Designing a nanobody against a Shewanella CBS domain protein

An aspartate on a strand marks this site on a CBS domain containing protein from Shewanella, placing a negative charge beside a leucine and a valine. All structures and binding outcomes described here come from computation, not measurement.

Target sequence: MPIIIADIMCTRVVTVEMDDRLTVAKDIFEQANFHHLLVLDEYKLEGVLSERDLLRAISPNLGNGAETSKDLETLQKRIHQVMTRNPVTVAPYVSLDVASRTLLEHNIGCLPVLENGDLVGIVTWKDLLRAYCAHNEVNQSEC

Starting nanobody: EVQLVESGGGLVQAGGSLRLSCVASGISVRYRQMAWYRQPPGNERDWVATITVNEIEYADSVKGRFTVSRDNAKNTLYLQMNSLEPEDTATYYCWDFTYKIWGQGTLVTVSS

Computed backbone of the complex, before any changes:
């Protein structure tokens, strides 16, 4: 019986707003074990912000002896200025194999899961790999 | 547009039961992390219960008396409240963690 994304996706989705400052994203990533944030405008998924995208956008001098007020100002950029727009998504009832092919074809590490435009989860390449490795363990991701 | 609408509140005597409903629009309750909160008169909102796909957690004060369930066909989250006490008097709210939305609340009054 095929494994579907609803069986393995993380449903405790952490979101931010398009107009939030990068400071918000930085604080979330520092406290969490995940590396992607889903970006909303009201009730609509607008993009994905990776920890890597954040680190590229802020000054490398933050938190070291060379830090200036100009470096601190890089945290004042808005999430929509840095995020990846028009993210590739999947439905909750697609198979593990379809989701895996989608990640590979688009060279991406995570997929927001949408049902009729409603954000219901997120699945990462690690979640997919875990599912392939677990013969009898089909559980919700711990996020 | 996403909306949560609570109903089913009212006046009930201590020891009685009541079932609250939270009807969702614009979202599906099926895969959703949602919660019930309550706000006693003159107090802050208190957590009551959280439901995820796989599990339900309850505040210690309501364990064994309250049950959360959902009906995917009606797109509705329920709170079954048994063995009600006057301390359960509050406005009850449902909450969606994804979009961070409250319902309008439904008042429950438990009399002695």
């Amino acid at each position: 019986m095929p494994i579907i994304i609803a069986d393995i996706m993380c449903t405790r989705v952490v979101t931010v707003e398009m107009d939030d400052r990068l400071t918000v994203a930085k604080d979330i990533f520092e406290q969490a074990n995940f590396h992607h944030l889903l970006v909303l405008d009201e009730y609509k998924l607008e993009g994905v912000l990776s920890e890597r995208d954040l680190l590229r956008a802020i000054s490398p001098n933050l938190g070291n002896g060379a830090e200036t007020s100009k470096d601190l100002e890089t945290l004042q950029k808005r999430i929509h200025q840095v995020m990846t727009r028009n993210p590739v998504t999947v439905a909750p009832y697609v198979s593990l194999d379809v989701a895996s092919r989608t990640l590979l074809e688009h060279n991406i590490g995570c997929l927001p899961v949408l049902e009729n435009g409603d954000l219901v989860g997120i699945v990462t390449w690690k979640d997919l790999l875990r599912a392939y490795c677990a013969h009898n363990e089909v559980n919700q991701s711990e996020c | 547009e996403v909306q949560l609408v609570e109903s089913g509140g009212g006046l009930v005597q201590a020891g009685g039961s009541l079932r609250l409903s939270c009807v969702a629009s614009g979202i599906s309750v099926r895969y959703r992390q949602m919660a019930w909160y309550r706000q006693p008169p003159g107090n802050e909102r208190d957590w009551v219960a959280t439901i995820t796909v796989n599990e339900i957690e309850y505040a210690d004060s309501v364990k064994g008396r309250f049950t959360v369930s959902r009906d995917n066909a009606k797109n509705t989250l329920y709170l079954q409240m048994n063995s009600l006490e006057p301390e359960d008097t509050a406005t009850y709210y449902c909450w969606d963690f994804t979009y961070k939305i409250w319902g309008q609340g439904t008042l429950v009054t438990v009399s002695s």

Numbering runs sequentially along each chain, without an antibody scheme. The aspartate is target D118, which the binder initially meets with I27, S28 and R32 in CDR1 and Y99 in CDR3. Each mutant is made from, and compared with, the best design so far.

What does T98I do in CDR3? The mutant ranks far lower. Binder T98 rests against target L119 and makes a backbone hydrogen bond to T15. With isoleucine, the nanobody cannot be placed reliably, so the contacts leave the cause open.

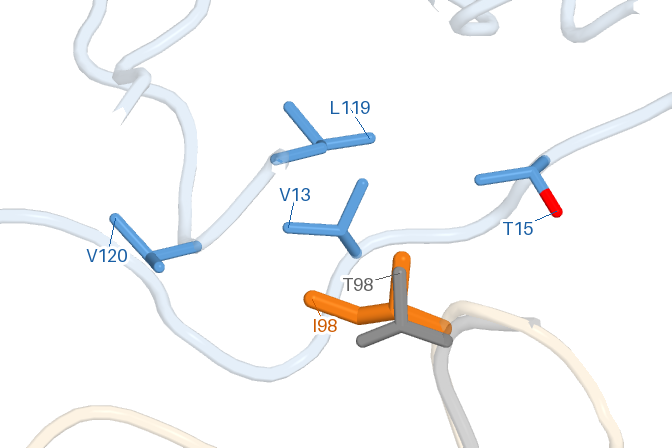
T98I is shown with the old side chain gray, the new one orange, and target V13, T15, L119 and V120 blue. Each close-up shows one of several predicted models, with close polar atoms joined by dashes; the text counts only contacts that most of the models share.

How does I101P in CDR3 fare? It is predicted to be very damaging. Binder I101 lies against target Y43, and the mutant has no dependable binding geometry. Proline restricts the backbone and may distort the loop.

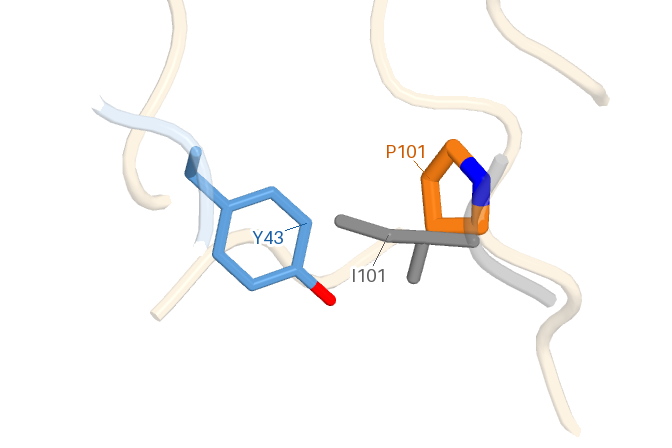
I101P appears with target Y43.

What follows from R32K in CDR1? The predicted effect is positive, and K32 is carried forward. Like arginine, lysine forms a salt bridge with target D118 and a hydrogen bond to the L119 backbone. Its smaller charged group may fit more easily, though these unchanged contacts do not explain the gain.

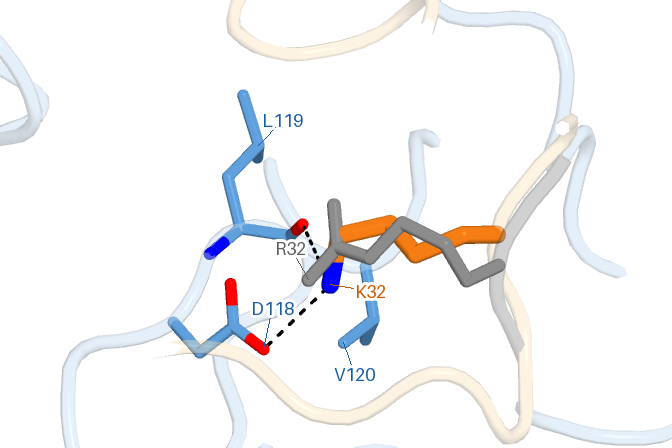
R32K is drawn with target D118, L119 and V120.

What happens with Y31L, N54R and Y99G, one in each CDR? This mutant ranks far lower and has no reliable placement. Binder N54 had no stable partner, but Y31 covered target A6, M9, P92 and V120, while Y99 leaned on target L40 and Y43. Losing the aromatic rings is a plausible cause.

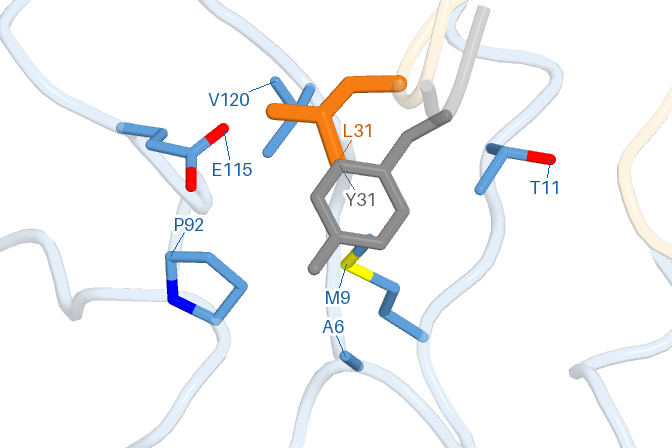
Y31L is laid onto the earlier pose, with target A6, M9, P92 and V120.

How do Y31Q, K32I, N54D and Y99K work together? Their predicted effect is strongly negative, and no convincing complex emerges. Flexible polar side chains replace both binder tyrosines, and isoleucine cannot keep the salt bridge to target D118. Any of these changes could contribute.

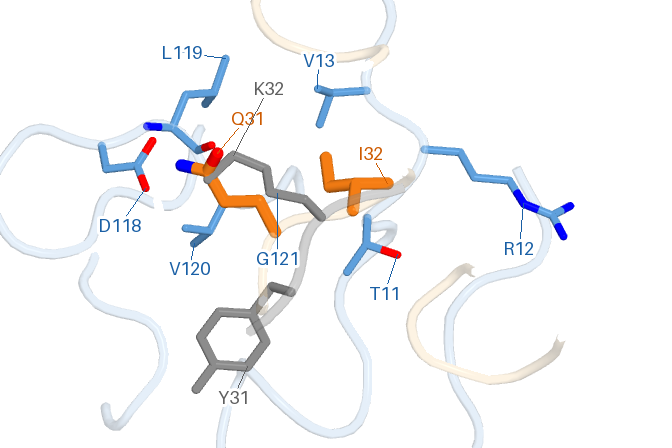
Y31Q and K32I are overlaid on the earlier pose, with target D118, L119 and V120.

What about K32R and T98I with T52S in CDR2? The combination is predicted to be very damaging. Binder R32 keeps the hydrogen bond to the target L119 backbone but lacks the D118 salt bridge. Binder S52 gives up target R12, and I98 lies against target L119 and V120 without the T15 bond. Binder I27 and S28 also let go of target D118, suggesting that the new packing cannot offset a loosened CDR1.

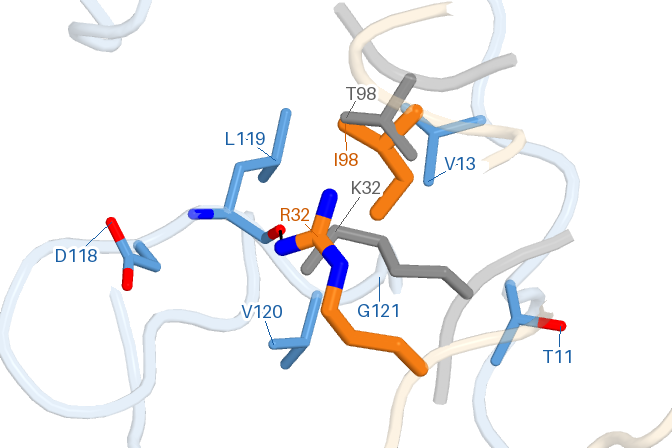
T98I and K32R appear with target V13, D118, L119 and V120.

Where do I27V, S28T and Y99R leave the design? It ranks far lower. Binder R99 forms a salt bridge with target D118 but loses tyrosine's contacts with target L40 and the L119 backbone. The nanobody shifts, and its V27 and T28 only graze the surface. Matching the aspartate's charge is apparently not enough.

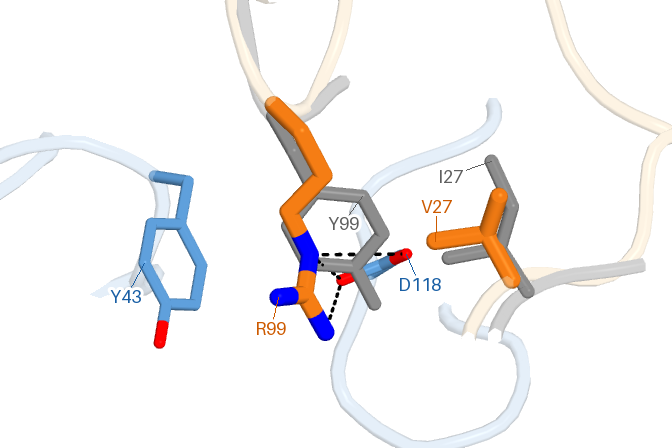
Y99R and I27V are shown with target Y43 and D118, the old binder laid onto the new pose.

What comes of Q33N, N54R and T98I? They are predicted to be tolerated, with a similar rank, and are not kept. Binder position 33 moves from target R12 to T11, and I98 trades the target T15 bond for packing across V13, L119 and V120. Binder R54 now hydrogen bonds to the backbone of target A6, D7 and M9, which may compensate.

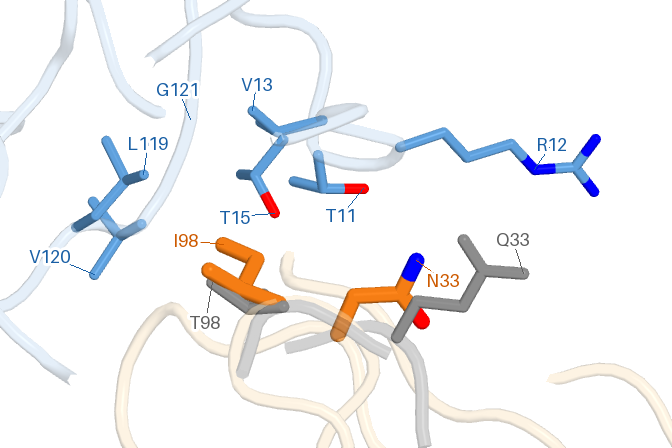
T98I and Q33N are drawn with target T11, R12, V13 and L119.

How does a mutant with Y31N, N54D and T98E compare? It ranks far lower, and its position on the target is uncertain. Asparagine cannot span the patch under binder Y31, and glutamate would put charge beside nonpolar target L119. Their separate costs are unknown.

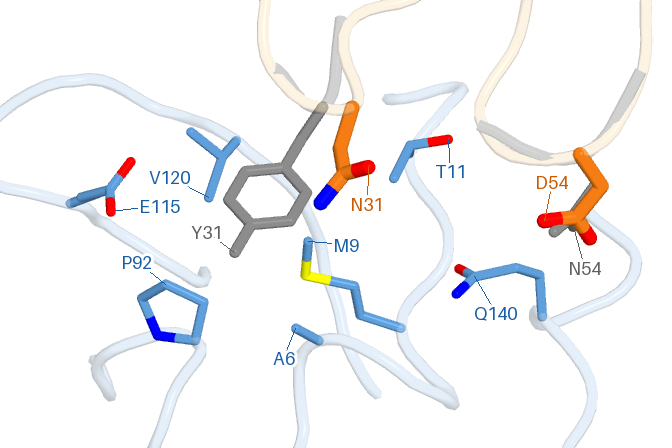
Y31N and N54D are laid onto the earlier pose, with target A6, M9, P92 and Q140.

What does F97L do in CDR3? Its predicted effect is strongly negative. Binder F97 had no lasting contact, whereas leucine reaches target R12. However, binder T98 loses its bond to target T15, and binder V53 leaves target T11. The ring may support this particular arrangement of the loops.

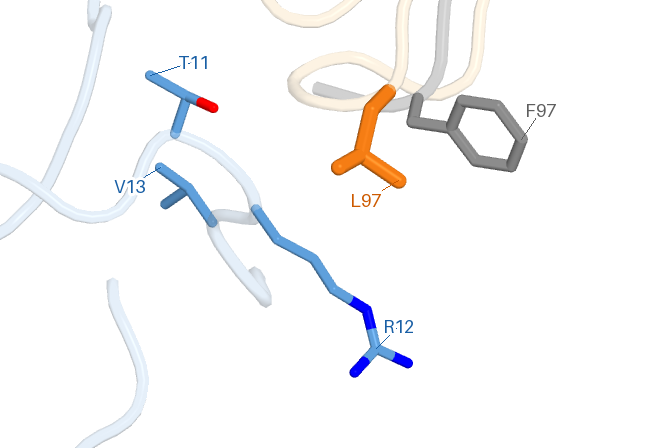
F97L appears with target T11, R12 and V13.

What results from T52S, N54Q, E55R and T98I? The mutant ranks higher and becomes the best design so far. Binder Q54 hydrogen bonds to the backbone of target A6, D7 and M9, while I98 covers target V13, L119 and V120 in place of the T15 bond. Binder positions 52 and 55 give up their packing and salt bridge, respectively, with target R12. No replacement earns sole credit, but I98 seems acceptable when a long side chain at 54 reaches the target backbone.

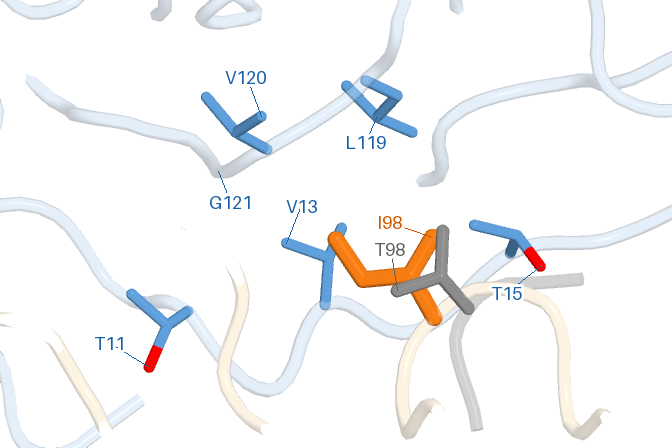
T98I is shown with target V13, T15, L119 and V120.

How do K32T, R55Q and Y99K fare? They are predicted to be very damaging, leaving no trustworthy complex. Binder R55 only brushed target Q140, so the likelier causes lie elsewhere. Threonine cannot form a salt bridge with target D118, and lysine lacks the ring that lay against target L40 and Y43.

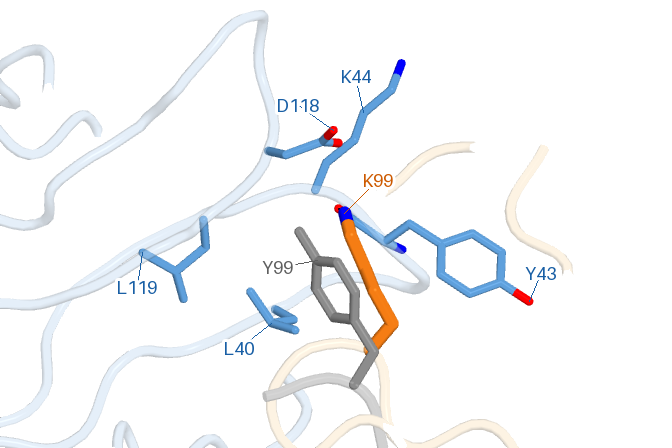
Y99K is drawn with target L40, Y43, D118 and L119.

What is the effect of S28A? It ranks about level, and serine stays. Binder S28 made a backbone hydrogen bond to target D118, while alanine only skims target E115 and D118. That bond appears dispensable here.

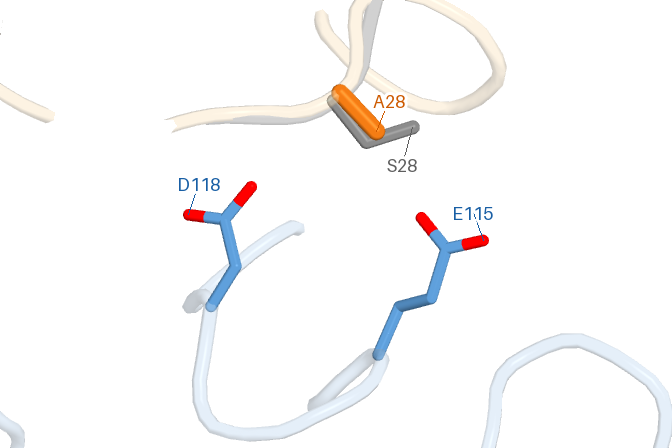
S28A appears with target E115 and D118.

What happens with I27A, F97L and I101L? The predicted effect is positive, and all three are kept. Binder A27 and L101 ease away from target D118 and Y43, L97 retains phenylalanine's contact with target R12, and binder S52 settles against target T11. These contacts do not clearly explain the gain. F97L may be acceptable now because the design no longer relies on the bond to target T15.

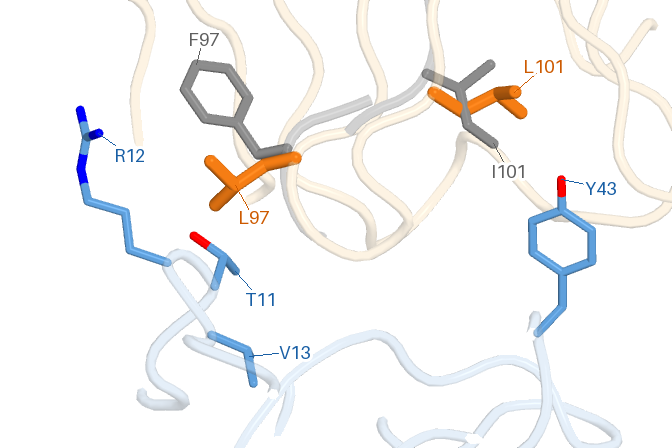
F97L and I101L are shown with target R12, V13 and Y43.

How does S52E compare? It ranks lower and is dropped. Glutamate trades serine's contact with target T11 for a salt bridge to target R12. Meanwhile, binder V53 leaves target A6, and binder Q54 loses its bonds to target A6 and D7. The new charge pair may pull CDR2 out of position.

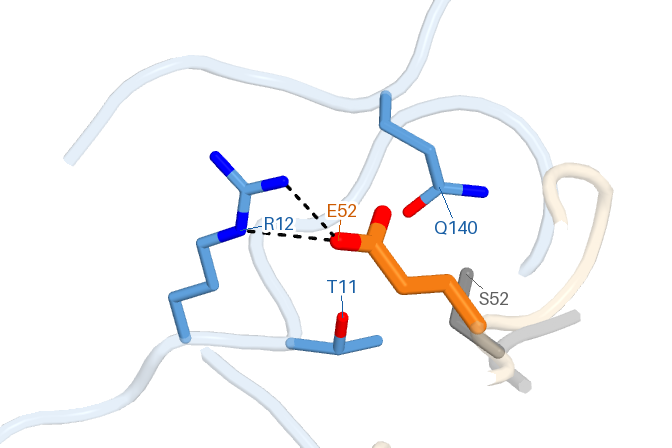
S52E is drawn with target T11, R12 and Q140.

What do A27I, K32R, Q33L and Q54R do together? Their predicted effect is strongly negative, with no credible placement. Leucine cannot reproduce binder Q33's side-chain hydrogen bonding near target T11, and arginine already ranked below lysine at binder position 32. Binder R54 reached the target backbone in an earlier mutant, as Q54 does, so the cause remains unresolved.

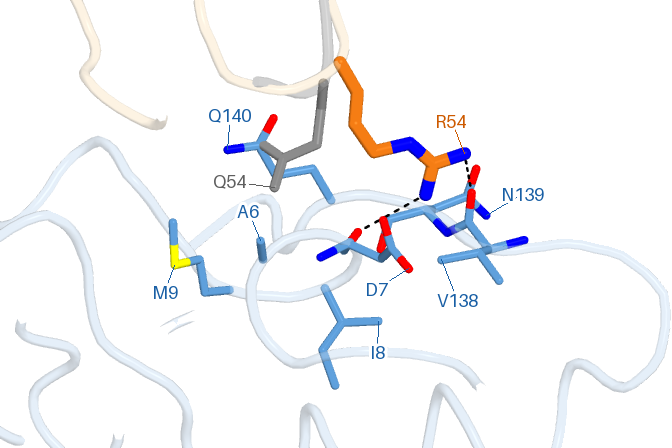
Q54R appears with target A6, D7, M9 and Q140.

The best design overall ranks far higher than the start and has a confidently predicted interface. It carries I27A, R32K, T52S, N54Q, E55R, F97L, T98I and I101L.

Final nanobody: EVQLVESGGGLVQAGGSLRLSCVASGASVRYKQMAWYRQPPGNERDWVATISVQRIEYADSVKGRFTVSRDNAKNTLYLQMNSLEPEDTATYYCWDLIYKLWGQGTLVTVSS

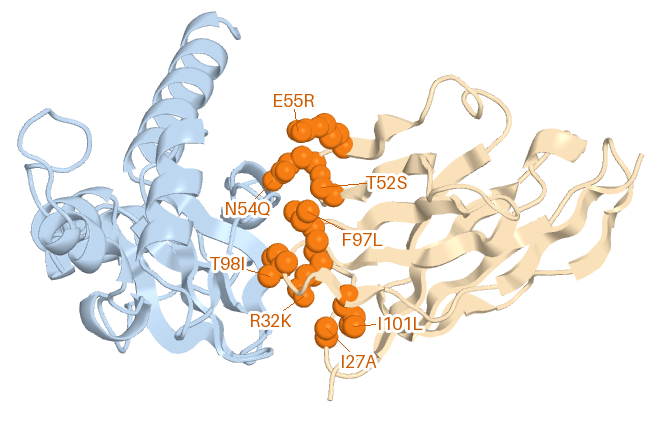
The whole final complex shows the target in pale blue and the binder in pale orange, with side chains that differ from the start as orange spheres.

The predictions favor a binder with lysine at 32 paired with target D118, flanked by tyrosines. Binder Y31 covers target A6, P92 and V120, while Y99 lies against target L40 and Y43 and hydrogen bonds to D118 and the L119 backbone. Every mutant lacking either tyrosine ranks far lower, although neither is replaced alone.

They also favor, in combination, a long hydrogen bond donor such as glutamine at binder 54 for the backbone of target A6, D7 and M9, and isoleucine at 98 for target V13, L119 and V120. Binder Q33 and a small residue at 52 suit target T11, while binder 27 and 28 can be small. The changes to avoid are proline at 101, T98I or F97L without supporting replacements, and new salt bridges gained at the expense of packing or hydrogen bonds to the target backbone.